Student: The target is a polymer-forming cytoskeletal protein from Gemmatimonadota.

Target sequence: MAIFSNTPREPEANQMRRRTDHTSLSIIAKDLTVTGDLETEGVVKIEGKVKGVIRAKTQALIAPGALVQGDVHTAEAVVGGRVEGNIHATDRVEVQATAEVQGDVFTRRVVVLEGGSVNGSIKMESARDPKAVPKPEPKPVPELGPKG

Starting minibinder: GPRYTAEELKNASLELDADTGIATITVLGRTRTARVRSSQELFDWAIKNGLRRLAYIHRRARRRNQ

Co-folded model of the target and the binder:
């Protein structure tokens, strides 16, 4: 195993740009199975299997061949593998041609590429931000469609 | 509605802006839009506009689970 022993840097030169160097990438390799929750302030890429909740503040990338059994909470989700659970992405969900989502998608924007599969509903929440209501409201009553 | 070959659909996409309910189909770099109120309307509209191979799975199999 190779270990780089140090990283000589000039911290003063980078202080104005520390935000751009702050985004981390965590990778769950193809042969890894995680049972439990994952939480990162950055990006997570799932190539293997996760049984639990994923919370990635920036982005969750679910590679082709990956399996997630649980919910995903992120700003942007890019799904190329299989998700059995709900996806909560504040900004965007992309369902790629290889992807299969079994569950509901909660997002402001969703893109489904030809071939991608969603077995559930794409929920169109009315409020962008809860600035009129400080507490989250419970789920609405189930609706089978409009009754005129 | 339009009929596209598999090759013409290779880069096709369906997009929804959940804030506005505006859906966008992109095929061969050209876009079409409509306002939809549900995911059922979204996928029905997409199929009508030639995205027949977009994998929309309707929950008709719910009755098998009961």
């Amino acid at each position: 195993m190779a270990i780089f022993s140090n990283t000589p840097r000039e911290p003063e030169a980078n202080q104005m740009r520390r935000r751009t160097d702050h985004t981390s990438l965590s990778i769950i390799a193809k042969d890894l199975t995680v049972t439990g929750d994952l939480e990162t302030e950055g990006v997570v890429k799932i190539e293997g299997k996760v049984k639990g909740v994923i919370r990635a503040k920036t982005q969750a990338l679910i590679a082709p061949g990956a399996l997630v059994q649980g919910d995903v909470h992120t700003a942007e989700a890019v799904v190329g593998g299989r998700v059995e659970g709900n996806i909560h992405a504040t900004d965007r969900v992309e369902v790629q041609a290889t992807a299969e989502v079994q569950g509901d998608v909660f997002t402001r924007r969703v893109v489904v590429l030809e071939g991608g599969s969603v077995n559930g509903s794409i929920k169109m929440e009315s409020a962008r931000d809860p600035k009129a209501v400080p507490k989250p409201e419970p789920k609405p009553v189930p609706e089978l469609g409009p009754k005129g | 509605g339009p009929r596209y070959t598999a090759e013409e659909l290779k880069n096709a996409s369906l997009e929804l802006d959940a804030d506005t309910g505006i859906a966008t189909i992109t095929v061969l770099g050209r876009t079409r839009t409509a306002r939809v109120r549900s995911s059922q309307e979204l996928f029905d509209w997409a199929i009508k506009n030639g995205l027949r191979r977009l994998a929309y799975i309707h929950r008709r199999a719910r009755r098998r689970n009961q």

All structures and outcomes here come from computation rather than measurement.

What happens in the first step, with p.Leu9Asn and p.Leu14Ser in the binder?

Tutor: The pair brings a large predicted loss. In the starting design, Leu9 rests against the target's Glu114, and Leu14, in the first strand, forms a backbone hydrogen bond with the target's Val112. The variant cannot be placed reliably. Serine retains the backbone atoms for that bond, so lost hydrophobic bulk may matter, though the two replacements cannot be separated.

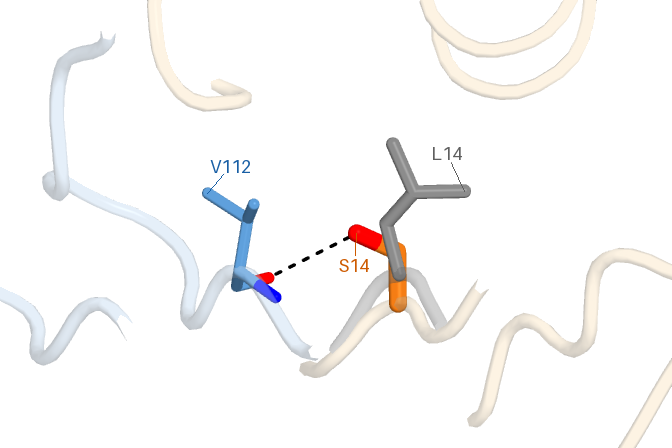
The binder's p.Leu14Ser beside target Val112, with the old side chain gray, the new one orange and target residues blue. Dashes in these pictures mark polar contacts in a single prediction; a bond that most other predictions lack is treated as absent in the text.

Student: What about p.Phe43Leu?

Tutor: It is expected to be a weaker binder. Phe43, in the first helix, lies against the target's Ile122, and with leucine the binding arrangement becomes uncertain. Perhaps the smaller side chain fills that hydrophobic space less well.

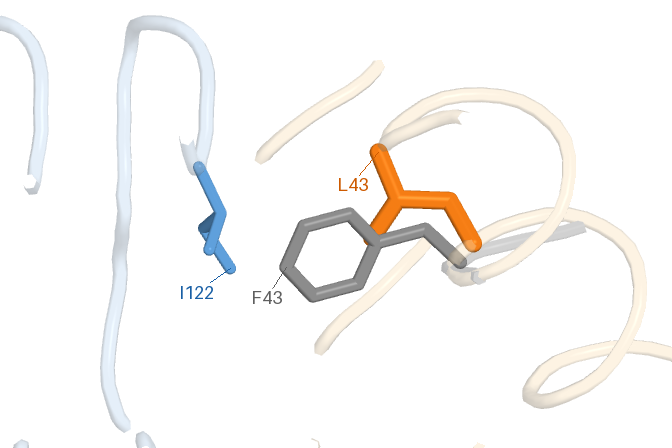
Binder p.Phe43Leu, overlaid on the earlier pose, with target Ile122.

Student: And p.Leu9Ala, p.Ala18Asp, p.Arg37His and p.Leu51Phe together?

Tutor: The predicted loss is large. All sit in loops. Ala18 has a backbone hydrogen bond to the target's Arg108 and nestles against that residue and Met124. Leu9 meets target Glu114, while Arg37 and Leu51 only graze Met124 and Glu114, respectively. No dependable pose remains. Aspartate may be too polar beside the methionine, but any of the four could be responsible.

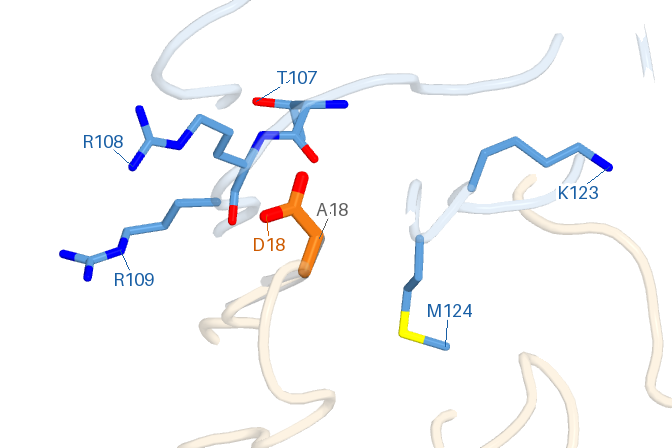
Binder p.Ala18Asp, overlaid on the earlier pose, near target Arg108 and Met124.

Student: How does p.Leu51Ser do alone?

Tutor: This variant is expected to be a much weaker binder. Its placement is uncertain, and Leu51's faint contact with the target's Glu114 hardly explains that. The leucine may instead support the binder's own fold.

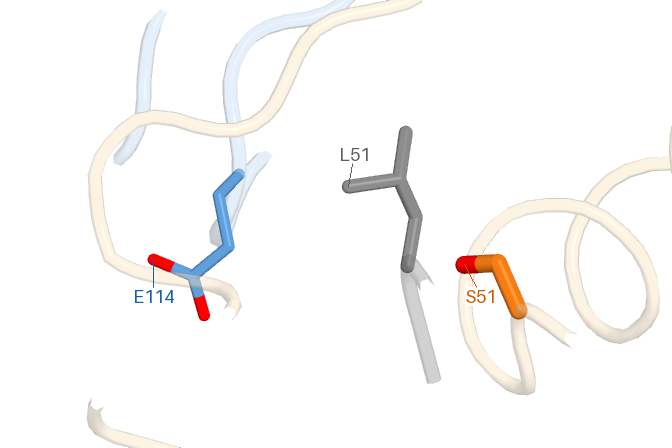
Binder p.Leu51Ser near target Glu114.

Student: Next come p.Val27Lys and p.Arg53Leu.

Tutor: They give a predicted loss, with no trustworthy pose. Val27, in the second strand, has no lasting target contact. Arg53, in the second helix, brushes the target's Glu114 and Gly115. Removing a positive charge near glutamate could hurt, as could disturbing the strand.

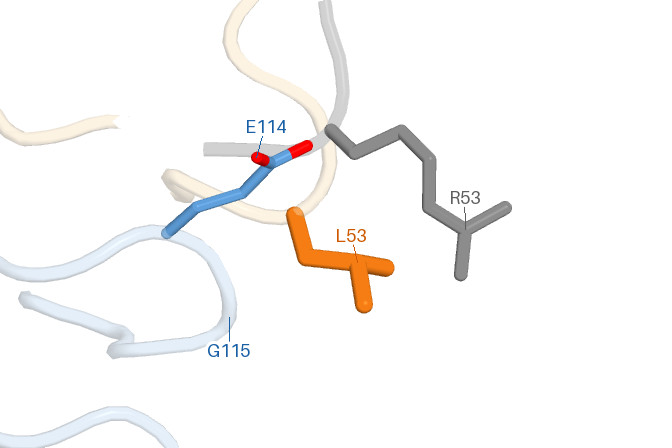
Binder p.Arg53Leu beside target Glu114 and Gly115.

Student: What do p.Leu14Phe and p.Glu15Leu do?

Tutor: A much weaker binder is expected. Next to Leu14's backbone bond with target Val112, Glu15 lies along the target's Arg109 and Val111 and forms a salt bridge with the arginine. Leucine cannot make that bridge, and phenylalanine may crowd the strand, but without a reliable pose neither explanation is established.

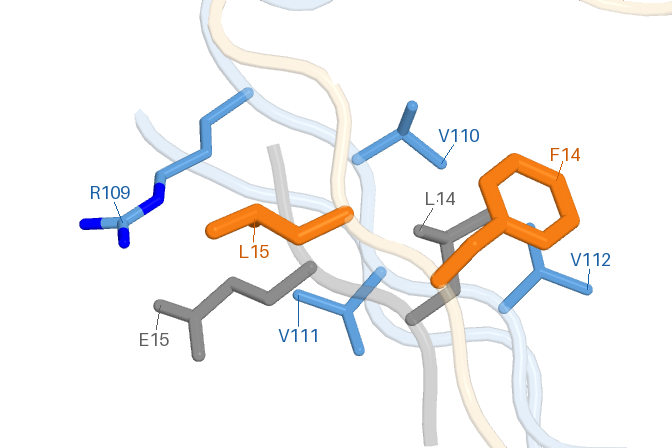
Binder p.Leu14Phe and p.Glu15Leu opposite target Arg109 through Val112.

Student: And p.Arg53Phe by itself?

Tutor: That is a predicted loss, and the docking is unresolved. Phenylalanine offers neither charge nor side-chain hydrogen bonds to the target's Glu114 and Gly115. With leucine also appearing in a loss, I infer that this position prefers a polar side chain.

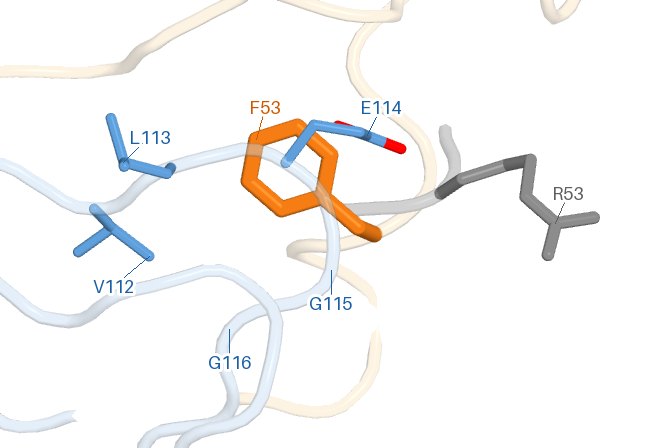
Binder p.Arg53Phe, overlaid on the earlier pose, near target Glu114, Gly115 and Gly116.

Student: What if the charge is reversed with p.Glu15Arg?

Tutor: It is expected to be a weaker binder. Glutamate's salt bridge partner, the target's Arg109, would now face another positive charge. Repulsion is plausible, although no firm pose is available to show it.

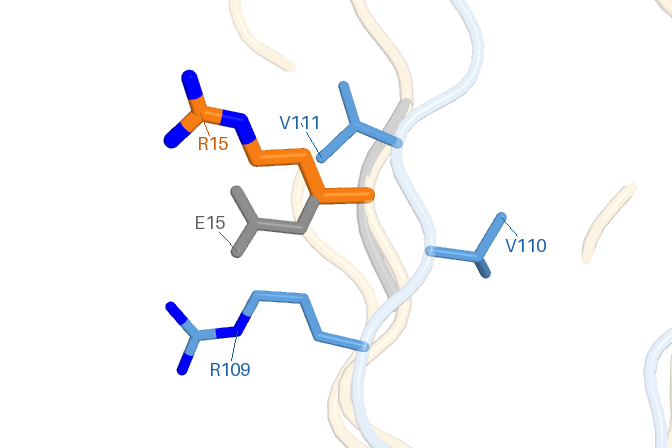
Binder p.Glu15Arg, overlaid on the earlier pose, facing target Arg109 and Val111.

Student: How about p.Ile57Val?

Tutor: This is a predicted gain, and it becomes the incumbent. Ile57, in the second helix, presses against the target's Asn119, whereas valine lightly meets Val118, Asn119 and Gly120. The shorter side chain may let the helix settle more comfortably, though these contacts alone do not explain the gain.

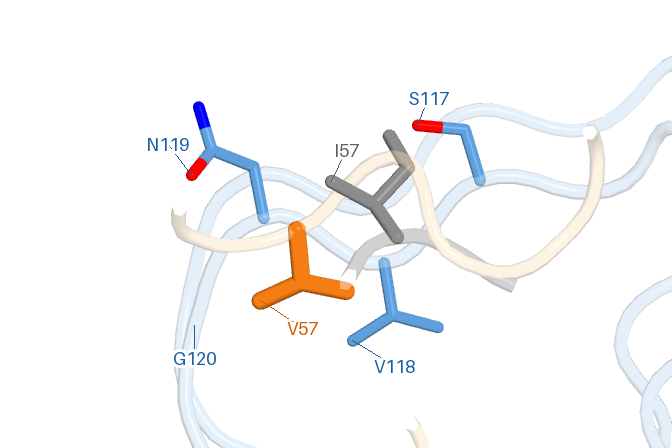
Binder p.Ile57Val beside target Ser117 through Gly120.

Student: On that incumbent, what of p.Leu14Ser, p.Val36Thr, p.Phe43Met and p.Leu51Lys?

Tutor: The result is a large predicted loss, with no credible placement. Loop residue Val36 has no regular target contact, but the other replacements alter the strand at target Val112, the ring against Ile122 and the leucine near Glu114. Positions 43 and 51 have each proved sensitive alone, so there are several possible causes.

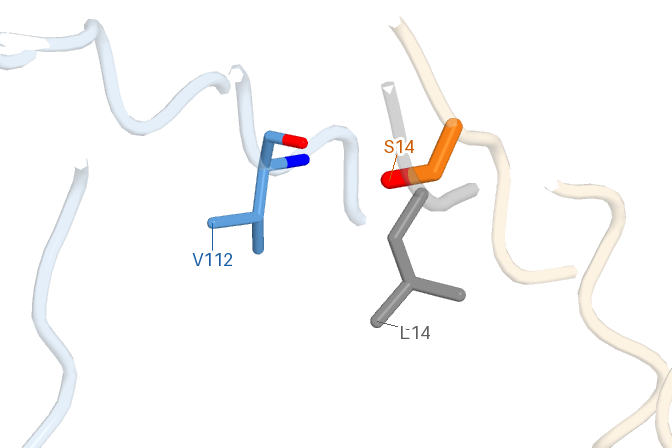
Binder p.Leu14Ser, overlaid on the earlier pose, with target Val112.

Student: What follows from p.His58Phe with p.Arg63Glu?

Tutor: The design is expected to be a much stronger binder, and both enter the incumbent. His58, in the second helix, only skims the target's Asn119 and Gly120, while Phe58 sits against Val110, Val112 and Ile122, a hydrophobic patch well suited to its ring. Glu63 lightly reaches target Lys123 and Met124, where Arg63 had no stable contact.

The binder also shifts. Its Asp19 gains a hydrogen bond to the backbone of target Ala127, and its Arg53 to those of Gly115 and Gly116, while its Ser39 loses one to Ile122. The ring looks the likelier contributor, but neither replacement is tested alone.

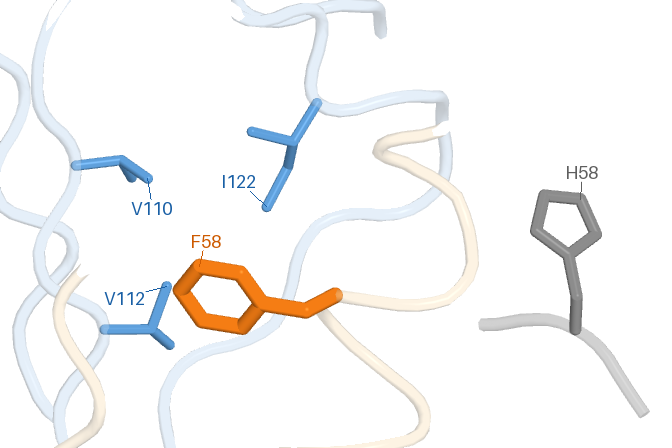
Binder p.His58Phe, with the old binder overlaid on the new pose, against target Val110, Val112 and Ile122.

Student: And p.Arg30Glu?

Tutor: Predicted binding is essentially unchanged, so the incumbent stays. Neither side chain at this third-strand position holds a target contact, which probably explains why reversing the charge matters so little.

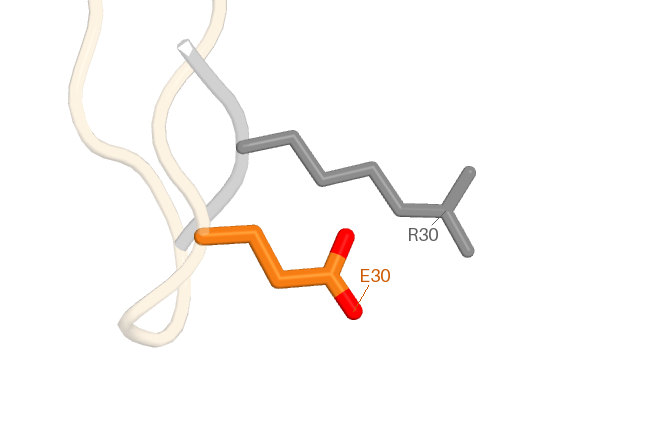
Binder p.Arg30Glu, with no target residue close enough to be drawn.

Student: What about p.Leu14Gln and p.Arg62Ala?

Tutor: Together they produce a large predicted loss. The pose moves, yet Gln14 keeps the backbone bond to the target's Val112. Ala62, in the second helix, gives up arginine's light contact with target Ile122 and Lys123. Either could matter, but preserving the strand's hydrogen bond is evidently not enough.

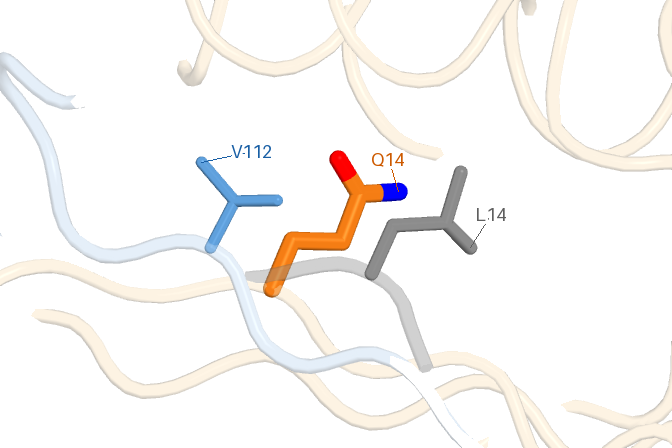
Binder p.Leu14Gln opposite target Val112.

Student: Now take p.Leu9Ile, p.Ala12Asn, p.Leu14Ala and p.Phe58Lys.

Tutor: That combination is expected to be a far weaker binder. Ile9 loses touch with the target's Glu114, although Asn12 keeps alanine's backbone bond to it and adds hydrogen bonding and packing there. Ala14 still pairs with target Val112. Lys58 leaves the hydrophobic patch, and in the shifted pose Arg53 loses its bonds to target Gly115 and Gly116. Binder Ser39 and Phe43 gain contacts with Ile122 and Val112, respectively, without making up the difference. Losing the ring is my main suspect, though it is not isolated.

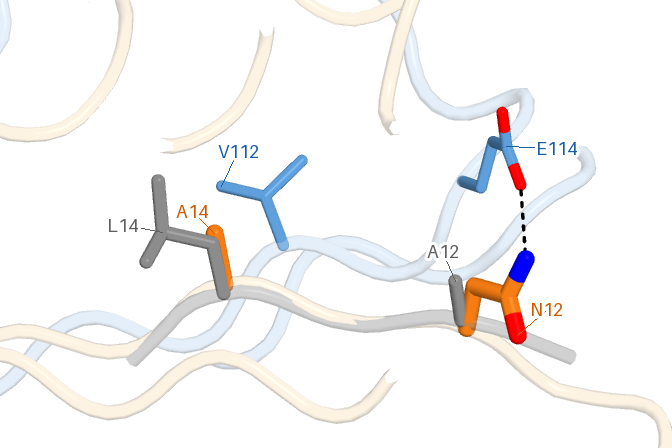
Binder p.Ala12Asn and p.Leu14Ala near target Val112 and Glu114.

Student: How do p.Arg35Lys and p.Ser38Tyr fare?

Tutor: They bring a large predicted loss and leave the pose in doubt. Neither Arg35, in the third strand, nor Ser38, in a loop, has a persistent target contact, so the contacts offer no explanation. Tyrosine may simply be too bulky there.

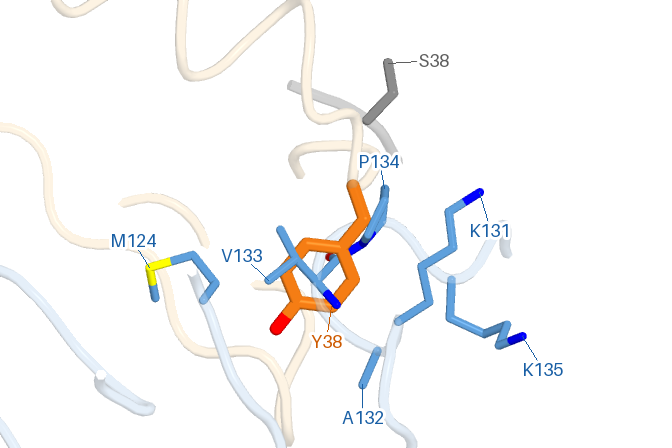
Binder p.Ser38Tyr, overlaid on the earlier pose, near target Met124 and Lys131 through Lys135.

Student: And p.Arg3Asn, p.Ala34Lys, p.Arg62Leu and p.Arg64Pro?

Tutor: This is expected to be a stronger binder, and all four join the incumbent. Positions 3, 34 and 64 stay clear of the target. Leu62 settles against the target's Ile122, which arginine only grazed, a natural hydrophobic pairing. As the pose adjusts, binder Ala61 gains a backbone hydrogen bond with Ile122 and Leu54 meets target Leu113, while Val57 loses its packing with Val112 and Val118. Leu62 is a plausible contributor, but the gain belongs to the set.

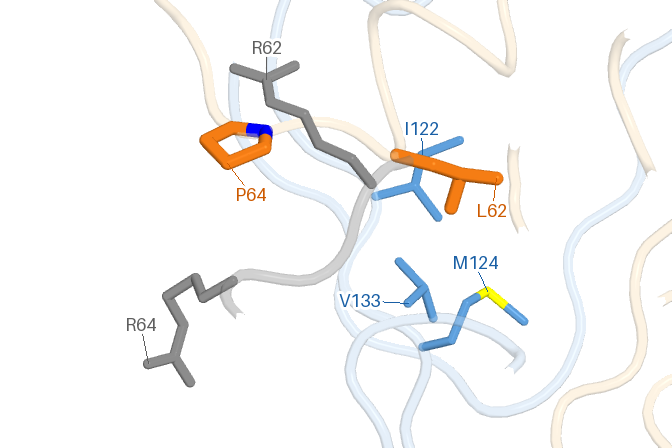
Binder p.Arg62Leu and p.Arg64Pro, with the old binder overlaid on the new pose, near target Ile122, Met124 and Val133.

Student: What happens with p.Leu16Met, p.Arg37Gly, p.Arg53His and p.Leu54Asn?

Tutor: The predicted loss is large, and the binder moves. Met16 retains leucine's backbone bond to target Val110 and its contact with Met124, while Gly37 drops a faint contact with Lys135. His53 still reaches target Glu114 and Gly116 but loses Gly115. Asn54 hydrogen-bonds to the backbone of target Val112, giving up leucine's packing across Val112, Leu113 and Glu114. That looks a poor exchange, though the other replacements may share the cost.

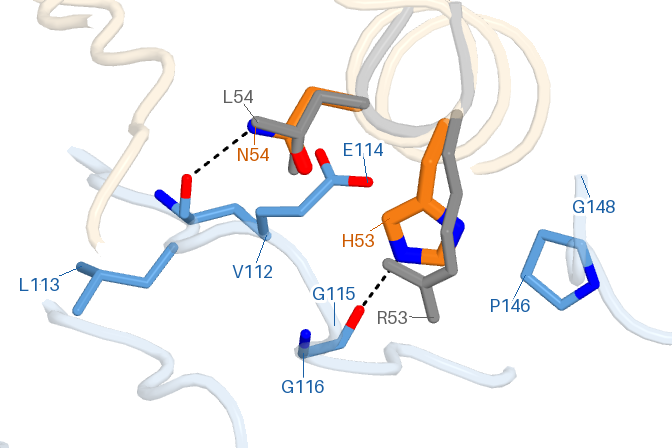
Binder p.Arg53His and p.Leu54Asn, with the old binder overlaid on the new pose, beside target Val112 through Gly116.

Student: What about p.Ala12Glu, p.Arg37Lys, p.Ser39Val and p.Leu54Lys?

Tutor: A much weaker binder is expected, with no settled pose. Arg37 and Ser39 have little or no target contact by now. However, Glu12 puts a negative charge where alanine bonds to the target's Glu114, and Lys54 puts a positive one beside hydrophobic Val112 and Leu113. Either could be unfavorable.

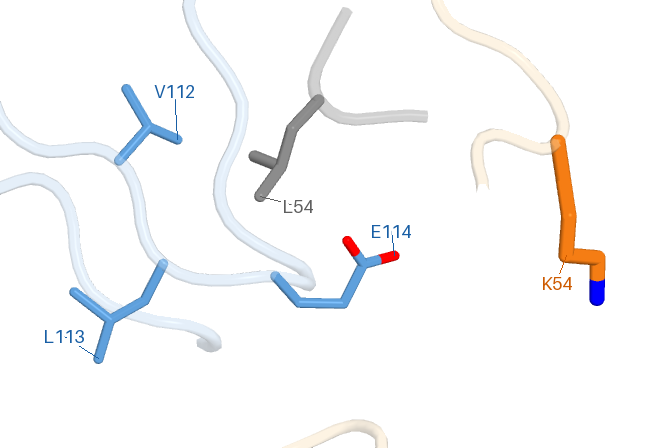
Binder p.Leu54Lys, overlaid on the earlier pose, near target Val112, Leu113 and Glu114.

Student: And p.Glu15Tyr?

Tutor: Predicted binding stays about level, and the incumbent remains. Tyrosine loses the salt bridge but still lies along the target's Arg109 and Val111, and a shift brings binder Ala18 against target Ser126. The bridge thus seems dispensable in this design, perhaps because an aromatic ring also sits well beside arginine.

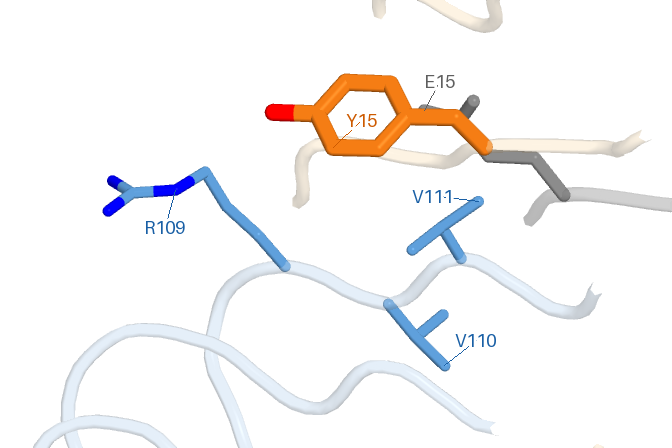
Binder p.Glu15Tyr against target Arg109 and Val111.

Student: Which design comes out best overall?

Tutor: The one carrying p.Arg3Asn, p.Ala34Lys, p.Ile57Val, p.His58Phe, p.Arg62Leu, p.Arg63Glu and p.Arg64Pro. It is expected to be a much stronger binder than the start, and its interface is predicted with confidence.

Final sequence: GPNYTAEELKNASLELDADTGIATITVLGRTRTKRVRSSQELFDWAIKNGLRRLAYVFRRALEPNQ

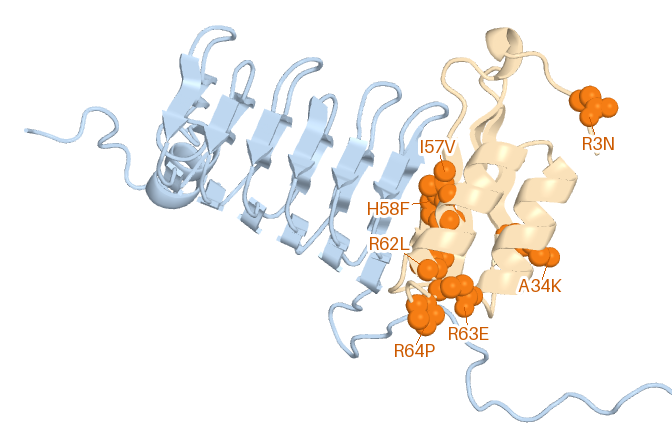
The whole final complex, with the target pale blue, the binder pale orange and side chains that differ from the start as orange spheres.

Student: So what does this target want from a binder?

Tutor: The predictions favor a strand and a helix working together. Binder residues 12, 14, 16 and 18 pair through their backbones with the target's Glu114, Val112, Val110 and Arg108. Acidic Asp17 and Asp19 complement target Arg109 and Arg108, and position 15 accepts glutamate or tyrosine.

On the second helix, they favor hydrophobic side chains: Leu54 against target Val112 and Leu113, Phe58 against Val110 and Val112, and Leu62 against Ile122, where Ala61 adds a backbone bond. Position 57 does better with valine than isoleucine, and Arg53 supplies hydrogen bonds to the target's Gly115 and Gly116.

The clearest things to avoid are arginine at 15, phenylalanine at 53, leucine at 43 and serine at 51, each a predicted loss alone. Replacing Leu14, or putting polar side chains at 54 or 58, also accompanies large predicted losses, though always alongside other replacements.